A binder at this site on a MoaD/ThiS family protein from a Spirochaetota bacterium faces a mixed chemical surface. Arginines and lysines lie among aromatic and aliphatic side chains on helices and loops, so covering the nonpolar groups also means accommodating positive charge. The effects reported here come from computed structures, not measurements, and real binding may differ.

Target sequence: MFKKKEIEIKVKLYSGLHKDASIDRYNPDEGYILKIPKGSRVRYVVKQLGLPDIYSLAYFCNGQRIGIFTKLREGDELSCFRPSGGG

Starting nanobody: QVQLVESGGGLVQAGDSLRLSCAASGLNSNIRVMGWFRQAPGREREFVASINLRSDYTYGTDSVKGRFAISRDNAKNTMYLQMNSLKPEDTAVYYCAADSILSTDDSDIYWGQGTQVTVSS

This is the structural model for those sequences.
């Protein structure tokens, strides 16, 4: 019955993704601070934000390429990019 | 309901190849990606590779890039992990996973029971 332990992460949205996200205000310099359950993966965050095409986006954590299944940790910075659209 | 059954694990020598299979049943259109994870003793379960079920786009972690290839046979609802140039550090229980677009909770990832891969030097 107790809520799960939470961690805090920062989300940065690039490639215009902030316009698609389910958030009212986004500062590209500060990112969006989010509290999520400990053990959450990228999929949890990006689904909550309502981002389009989440299975095709590029994800990075602290400068390293990661996938939608990667587990996030306290203090992580998750960066989300739309893949290059230039054909 | 979604059920995932892994097979193909075993004991092999360093440098050998092995192909894992994940037989899936109960898949529906909301299942968008499948993947492989692995867990070595005393370590957390880590992501290995995934395949998008709509586009066939694949992604694998740097540690297995160029050695492991994920693929699938849509007619058989089976996903594969071809593991080449195996190393002792690839020793782990390998799990098949599936993700639904409808689920947001990480506890809602569908998991198989796992298949053991042991690579001896």
């Amino acid at each position: 019955m107790f809520k799960k332990k939470e961690i805090e992460i920062k989300v940065k949205l690039y490639s215009g993704l902030h316009k698609d996200a389910s958030i009212d205000r986004y500062n590209p310099d500060e990112g969006y601070i989010l509290k999520i359950p400990k053990g959450s993966r990228v999929r949890y965050v990006v689904k909550q934000l309502g981002l389009p095409d989440i299975y095709s986006l590029a994800y990075f954590c602290n400068g390293q390429r990661i996938g939608i299944f990667t587990k996030l940790r306290e203090g992580d910075e998750l960066s989300c990019f739309r893949p290059s659209g230039g054909g | 309901q979604v059920q995932l059954v892994e097979s193909g694990g075993g004991l092999v020598q360093a440098g050998d190849s092995l192909r894992l299979s994940c037989a899936a049943s109960g898949l529906n259109s909301n299942i968008r990606v499948m993947g492989w994870f692995r867990q070595a003793p005393g370590r957390e379960r880590e992501f290995v590779a995934s395949i998008n079920l709509r586009s066939d786009y694949t992604y694998g972690t740097d540690s297995v890039k160029g050695r492991f290839a994920i693929s699938r046979d849509n007619a058989k609802n089976t996903m594969y992990l071809q593991m080449n140039s195996l190393k002792p550090e690839d020793t782990a229980v390998y799990y098949c996973a599936a993700d639904s677009i409808l689920s947001t909770d990480d506890s809602d990832i569908y998991w198989g029971q796992g298949t053991q891969v042991t690579v001896s030097s």

Residues are numbered sequentially along each chain, not by an antibody scheme. All substitutions were in the nanobody, which initially had no reliably modelled binding position.

## Variant 1

Tyr59Arg in CDR2 was paired with Ser103Ile in CDR3, neither original residue having defined contacts. The result was a predicted loss in binding. The variant also lacked a dependable placement, leaving the cause unknown.

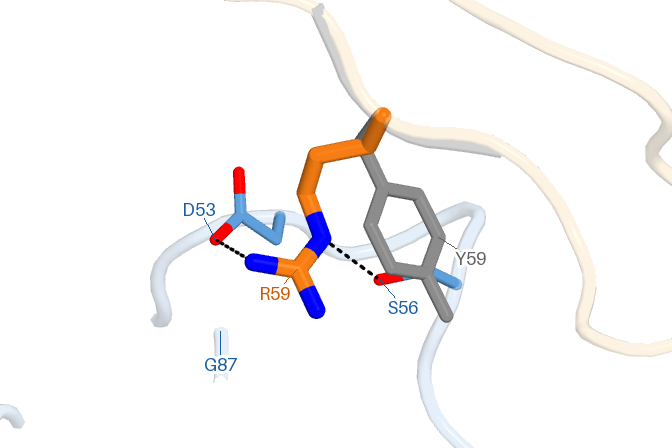
Tyr59Arg near target Asp53, Ser56 and Gly87, with the earlier binder overlaid on the new pose (old side chain gray, new orange, target blue). Only one of the repeated predictions is pictured each time, with dashes for its possible hydrogen bonds; some don't hold up in repeat predictions, and the text doesn't count them.

## Variant 2

Arg32Phe in CDR1, with Asp99Met and Asp105Tyr in CDR3, replaced three charged residues of the starting design whose partners were unknown. Together they were predicted to diminish binding. No trustworthy interface emerged to explain why.

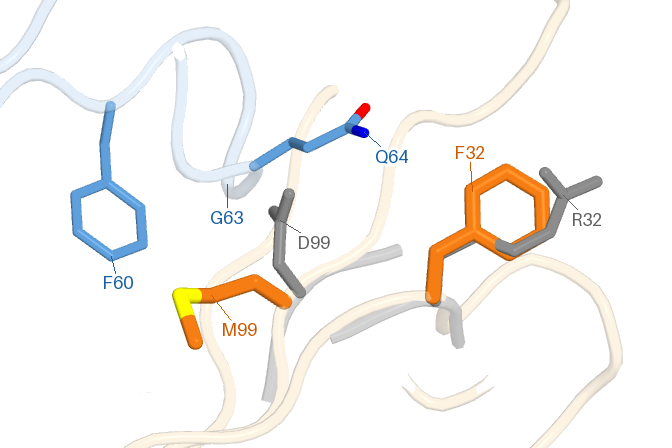
Asp99Met and Arg32Phe near target Phe60, Gly63 and Gln64, with the earlier binder overlaid on the new pose.

## Variant 3

Arg32Lys kept the positive charge in CDR1, while Ser100Asp added an acid to CDR3. Neither position had assignable contacts. The pair was expected to reduce affinity, and the docking remained too uncertain to interpret.

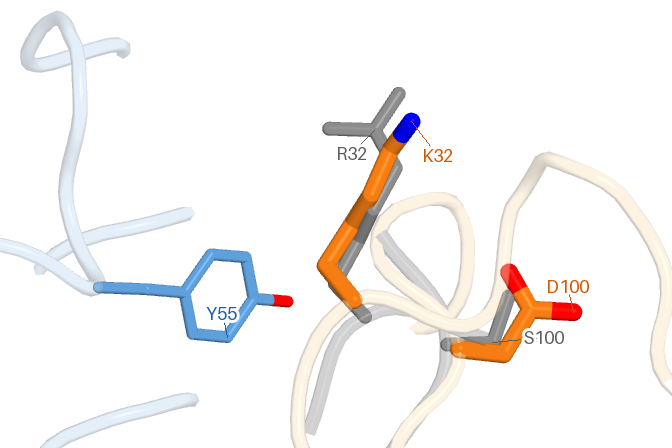
Ser100Asp and Arg32Lys beside target Tyr55.

## Variant 4

Thr104Asp and Ile109Met altered two CDR3 residues with no established partners. Predicted binding was essentially unchanged and the placement stayed unresolved, so the starting design was kept.

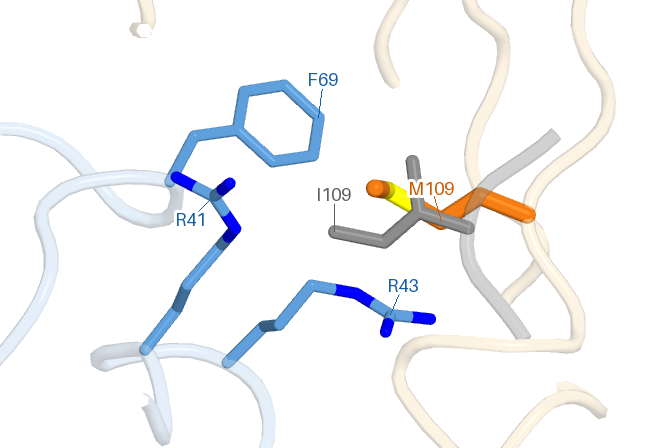
Ile109Met with target Arg41, Arg43 and Phe69.

## Variant 5

Ser103Lys and Ser107Glu put opposite charges in place of two CDR3 serines, again without known contacts. This brought a predicted gain, and the variant became the best design so far.

A defined interface now appeared. The Lys103 backbone hydrogen-bonded to target Arg43 and Lys47, while Glu107 made no consistent contact. Neither new side chain formed a salt bridge with the target, so the pair may have acted through the loop's shape.

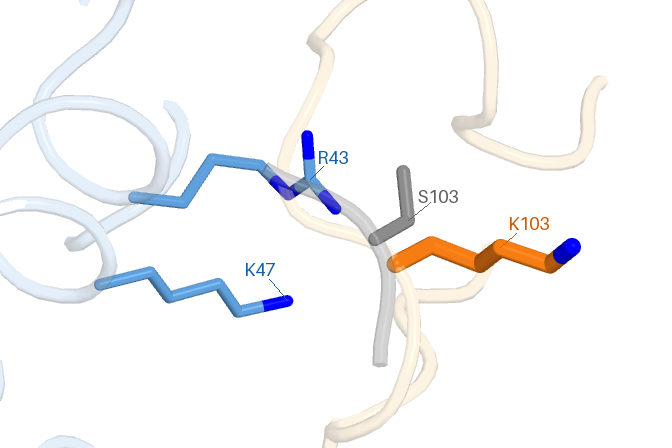
Ser103Lys with target Arg43 and Lys47.

## Variant 6

Asp99Gly and Ile109Gly removed two CDR3 side chains. Asp99 had formed salt bridges with target Arg43 and Lys47, hydrogen-bonded to Tyr55, and lain against Arg43, Tyr55 and Phe69. Ile109 had rested on target Arg43 and Phe69.

A large predicted loss followed, and the nanobody no longer docked reliably. Losing a carboxylate that paired with two positive groups was a plausible cause, although lost packing and a more flexible loop could have contributed.

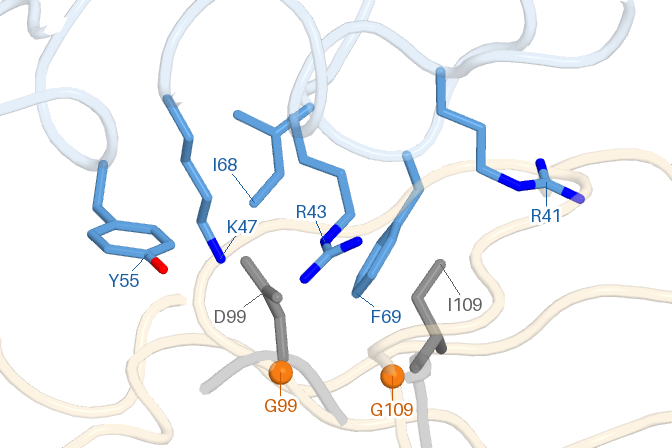
Asp99Gly and Ile109Gly overlaid on the earlier pose, with target Arg41, Arg43, Lys47, Tyr55, Ile68 and Phe69.

## Variant 7

Tyr59His was combined with Asp105Gly. Tyr59 had covered target Arg65, Ile66 and Gly67 and hydrogen-bonded to the backbone of the first two. Asp105 had bonded to target Arg43 through its own backbone.

Expected affinity hardly moved, and variant 5 was retained. His59 lost the hydrogen bonds but still lay against target Ile66 and Gly67, and Gly105 kept the backbone bond. A smaller ring apparently sufficed at 59, and the acid at 105 seemed dispensable.

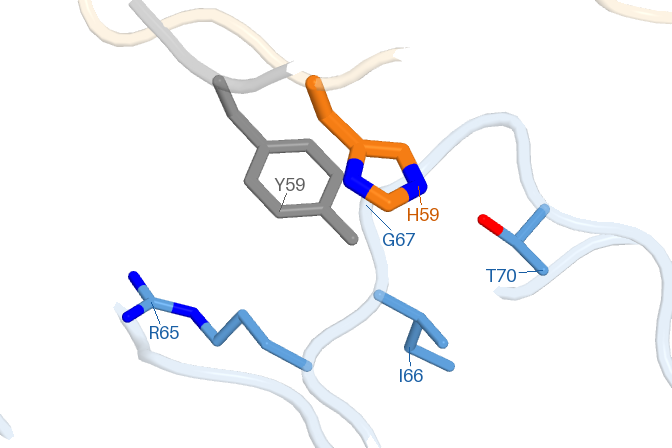
Tyr59His with target Arg65, Ile66, Gly67 and Thr70.

## Variant 8

Ile101Trp, Lys103Ser and Thr104Glu reworked the middle of CDR3. The original residues had made backbone hydrogen bonds to the target: Ile101 to Tyr55, Lys103 to Arg43 and Lys47, and Thr104 to Arg43. Ile101 had also leaned on target Tyr55, and Thr104 on Tyr44, Lys47 and Gln48.

The combination was predicted to diminish binding sharply, and no credible placement survived. The bulky tryptophan, the return to serine or the longer glutamate could each have disturbed this closely fitted stretch.

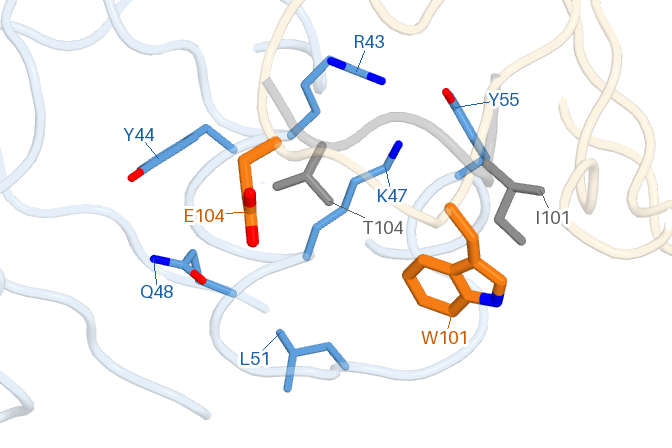
Thr104Glu and Ile101Trp with target Arg43, Tyr44, Lys47, Gln48, Leu51 and Tyr55.

## Variant 9

Ser100Ala removed a hydroxyl and Asp105Glu lengthened an acid. The original residues had bonded through their backbones to target Lys47 and Arg43, respectively. Affinity was expected to be greatly reduced, and the docking became uncertain. The contacts did not explain this, since both replacements retained the necessary backbone groups.

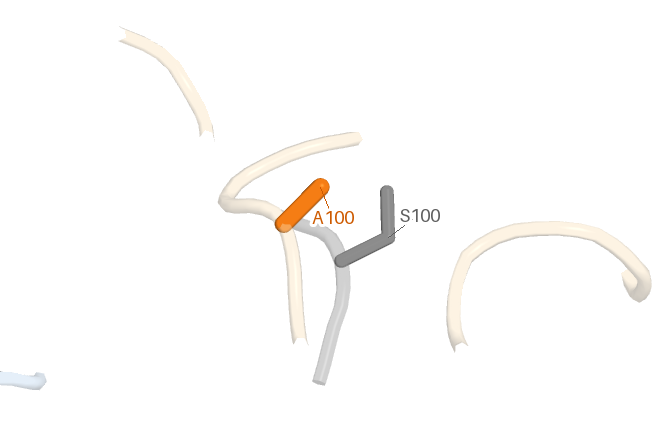
Ser100Ala, with no target residue close enough to be drawn.

## Variant 10

Ser50Ala and Tyr59Gly in CDR2 accompanied Asp99Thr. Ser50 had grazed target Phe69, Tyr59 had covered target Arg65 to Gly67, and Asp99 had paired with target Arg43 and Lys47.

The predicted loss was large, with no dependable interface remaining. Threonine cannot form salt bridges and glycine has no ring to pack, so either change could have been responsible.

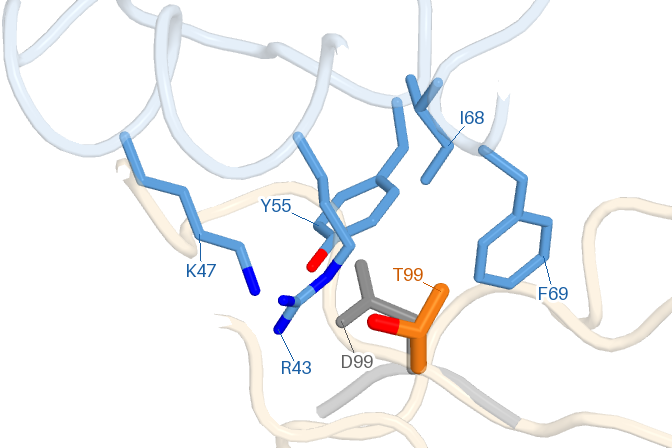
Asp99Thr overlaid on the earlier pose, with target Arg43, Lys47, Tyr55, Ile68 and Phe69.

## Variant 11

Tyr57Arg changed a CDR2 residue with no persistent target contact, and Ile109Pro changed one that rested on target Arg43 and Phe69. The pair was predicted to boost binding and was carried forward.

Arg57 lay against target Arg65 despite their like charges, and Pro109 only brushed its predecessor's partners. Elsewhere, binder Arg32 gained a salt bridge with target Asp53, and the backbones of binder Arg45 and Ser100 bonded to target Arg41 and Tyr55, respectively. Binder Tyr59 lost its hydrogen bond to target Arg65, as did Lys103 and Thr104 to target Arg43. The benefit probably came from this wider resettling, perhaps aided by proline constraining CDR3.

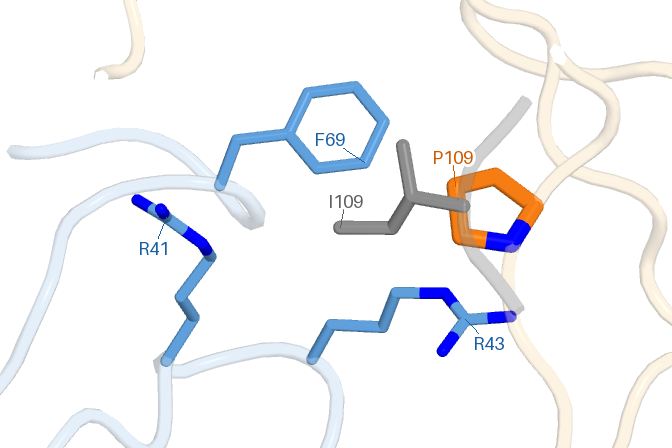
Ile109Pro with target Arg41, Arg43 and Phe69.

## Variant 12

Ile101Pro, Thr104Gly and Asp105Pro were introduced into variant 11. There, Ile101 lay on target Tyr55, Thr104 skimmed target Arg43 and Lys47, and Asp105 sat against target Tyr44, Lys47 and Gln48.

These substitutions were expected to enhance affinity, making this the best design so far. Each new residue kept the same partners, and binder Arg32 added a hydrogen bond to target Ser56. Two rigid prolines and a glycine able to turn tightly may have favored the bound loop shape.

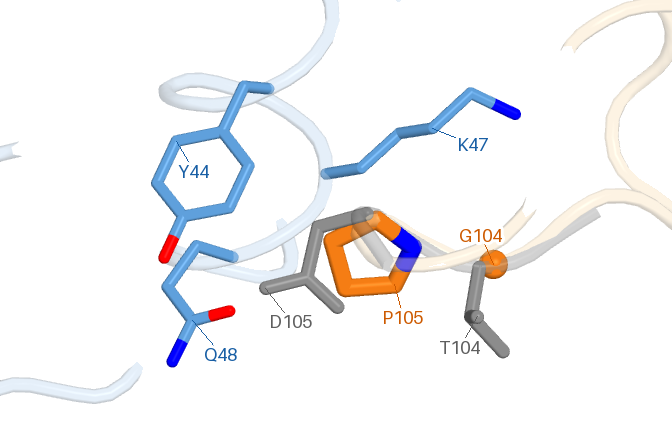
Asp105Pro and Thr104Gly with target Tyr44, Lys47 and Gln48.

## Variant 13

Arg32Lys, Asp99Asn and Ser100Gly were tested together. Arg32 had engaged target Asp53, Tyr55 and Ser56, Asp99 had bridged target Arg43 and Lys47, and the Ser100 backbone had bonded to target Lys47 and Tyr55.

This produced a large predicted loss and left the placement unresolved. Asparagine resembles aspartate in shape but lacks its charge, which suggested that the salt bridges mattered, though the other two substitutions could share responsibility.

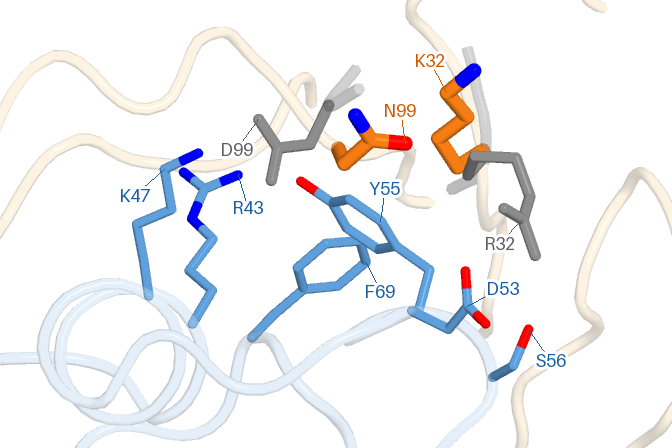
Asp99Asn and Arg32Lys with target Arg43, Lys47, Asp53, Tyr55, Ser56 and Phe69.

## Variant 14

Tyr59Asp replaced the ring lying over target Arg65, Ile66 and Gly67, while Ser100Tyr enlarged a residue whose backbone bonded to target Lys47 and Tyr55. Binding was predicted to diminish greatly.

The nanobody docked differently, with Asp59 against target Ser56 and Tyr100 keeping only the bond to target Lys47. A short acid probably could not replace the ring's packing, and the new tyrosine may have crowded CDR3.

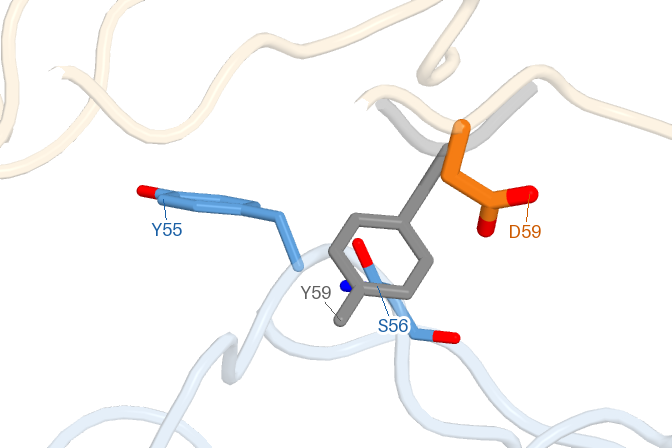
Tyr59Asp near target Tyr55 and Ser56, with the earlier binder overlaid on the new pose.

## Variant 15

Arg57Trp, Pro101Ile and Asp106Met changed residues that had lain against target Arg65, rested on target Tyr55 and grazed target Tyr44, respectively. No appreciable change in affinity was predicted, and variant 12 was kept.

Trp57 covered target Arg65 and Gly67 without charge repulsion, Ile101 stayed on Tyr55, and Met106 packed against Tyr44. However, binder Arg32 lost its bond to target Ser56, and binder Val33 and Tyr59 lost contact with target Ile68 and Arg65, respectively. These effects may have cancelled.

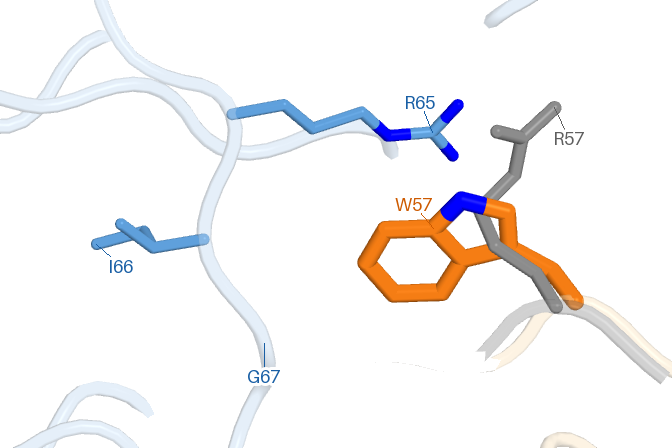
Arg57Trp with target Arg65, Ile66 and Gly67.

## Variant 16

Arg32Leu and Pro101Leu replaced two residues that lay against target Tyr55. Arg32 had also formed a salt bridge with target Asp53 and a hydrogen bond with Ser56. The pair was expected to reduce affinity substantially.

Both leucines still touched target Tyr55, but the polar bonds at position 32 vanished, and framework Phe37 lost contact with target Arg41. The missing arginine was the likelier cause, although the effect of Leu101 was not isolated.

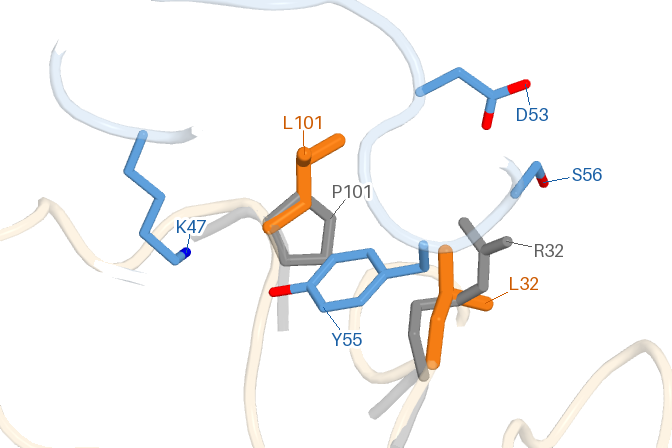
Arg32Leu and Pro101Leu with target Lys47, Asp53, Tyr55 and Ser56.

## What the predictions favor

Variant 12 was the best overall, with a confidently modelled interface and a large predicted gain over the start. It carried Tyr57Arg, Ile101Pro, Ser103Lys, Thr104Gly, Asp105Pro, Ser107Glu and Ile109Pro.

Final nanobody: QVQLVESGGGLVQAGDSLRLSCAASGLNSNIRVMGWFRQAPGREREFVASINLRSDRTYGTDSVKGRFAISRDNAKNTMYLQMNSLKPEDTAVYYCAADSPLKGPDEDPYWGQGTQVTVSS

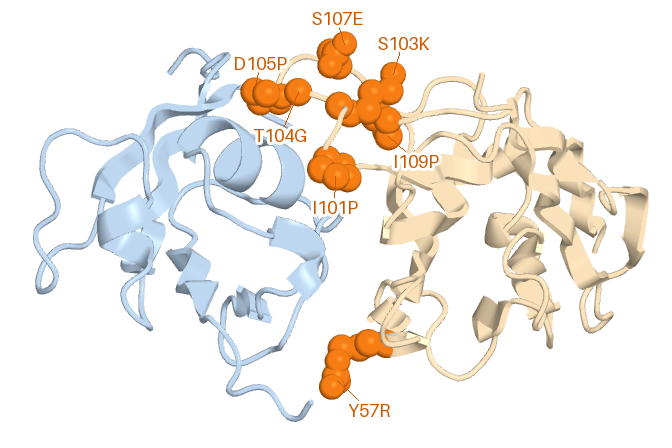
The final complex, with the target pale blue, the binder pale orange and side chains that differ from the start as orange spheres.

Because no substitution was tested alone, these preferences are inferences. The predictions favor complementary charges at two binder positions: Asp99 against target Arg43 and Lys47, and Arg32 against target Asp53. Framework Glu44 added a salt bridge with target Lys71.

Around these, the target's nonpolar groups need cover. Binder Val33, Phe37, Phe47, Ser50 and Pro109 surrounded target Phe69, proline or isoleucine at 101 suited target Tyr55, and tyrosine or histidine at 59 suited target Ile66 and Gly67. CDR3 met target Arg43 and Lys47 largely through its backbone, and the preferred loop combined prolines at 101, 105 and 109 with Ser100, Lys103, Gly104 and Glu107.

The predictions argue against neutralizing Asp99, replacing Arg32 or Ser100, or removing the ring at 59, since every variant that did so showed a predicted loss in binding.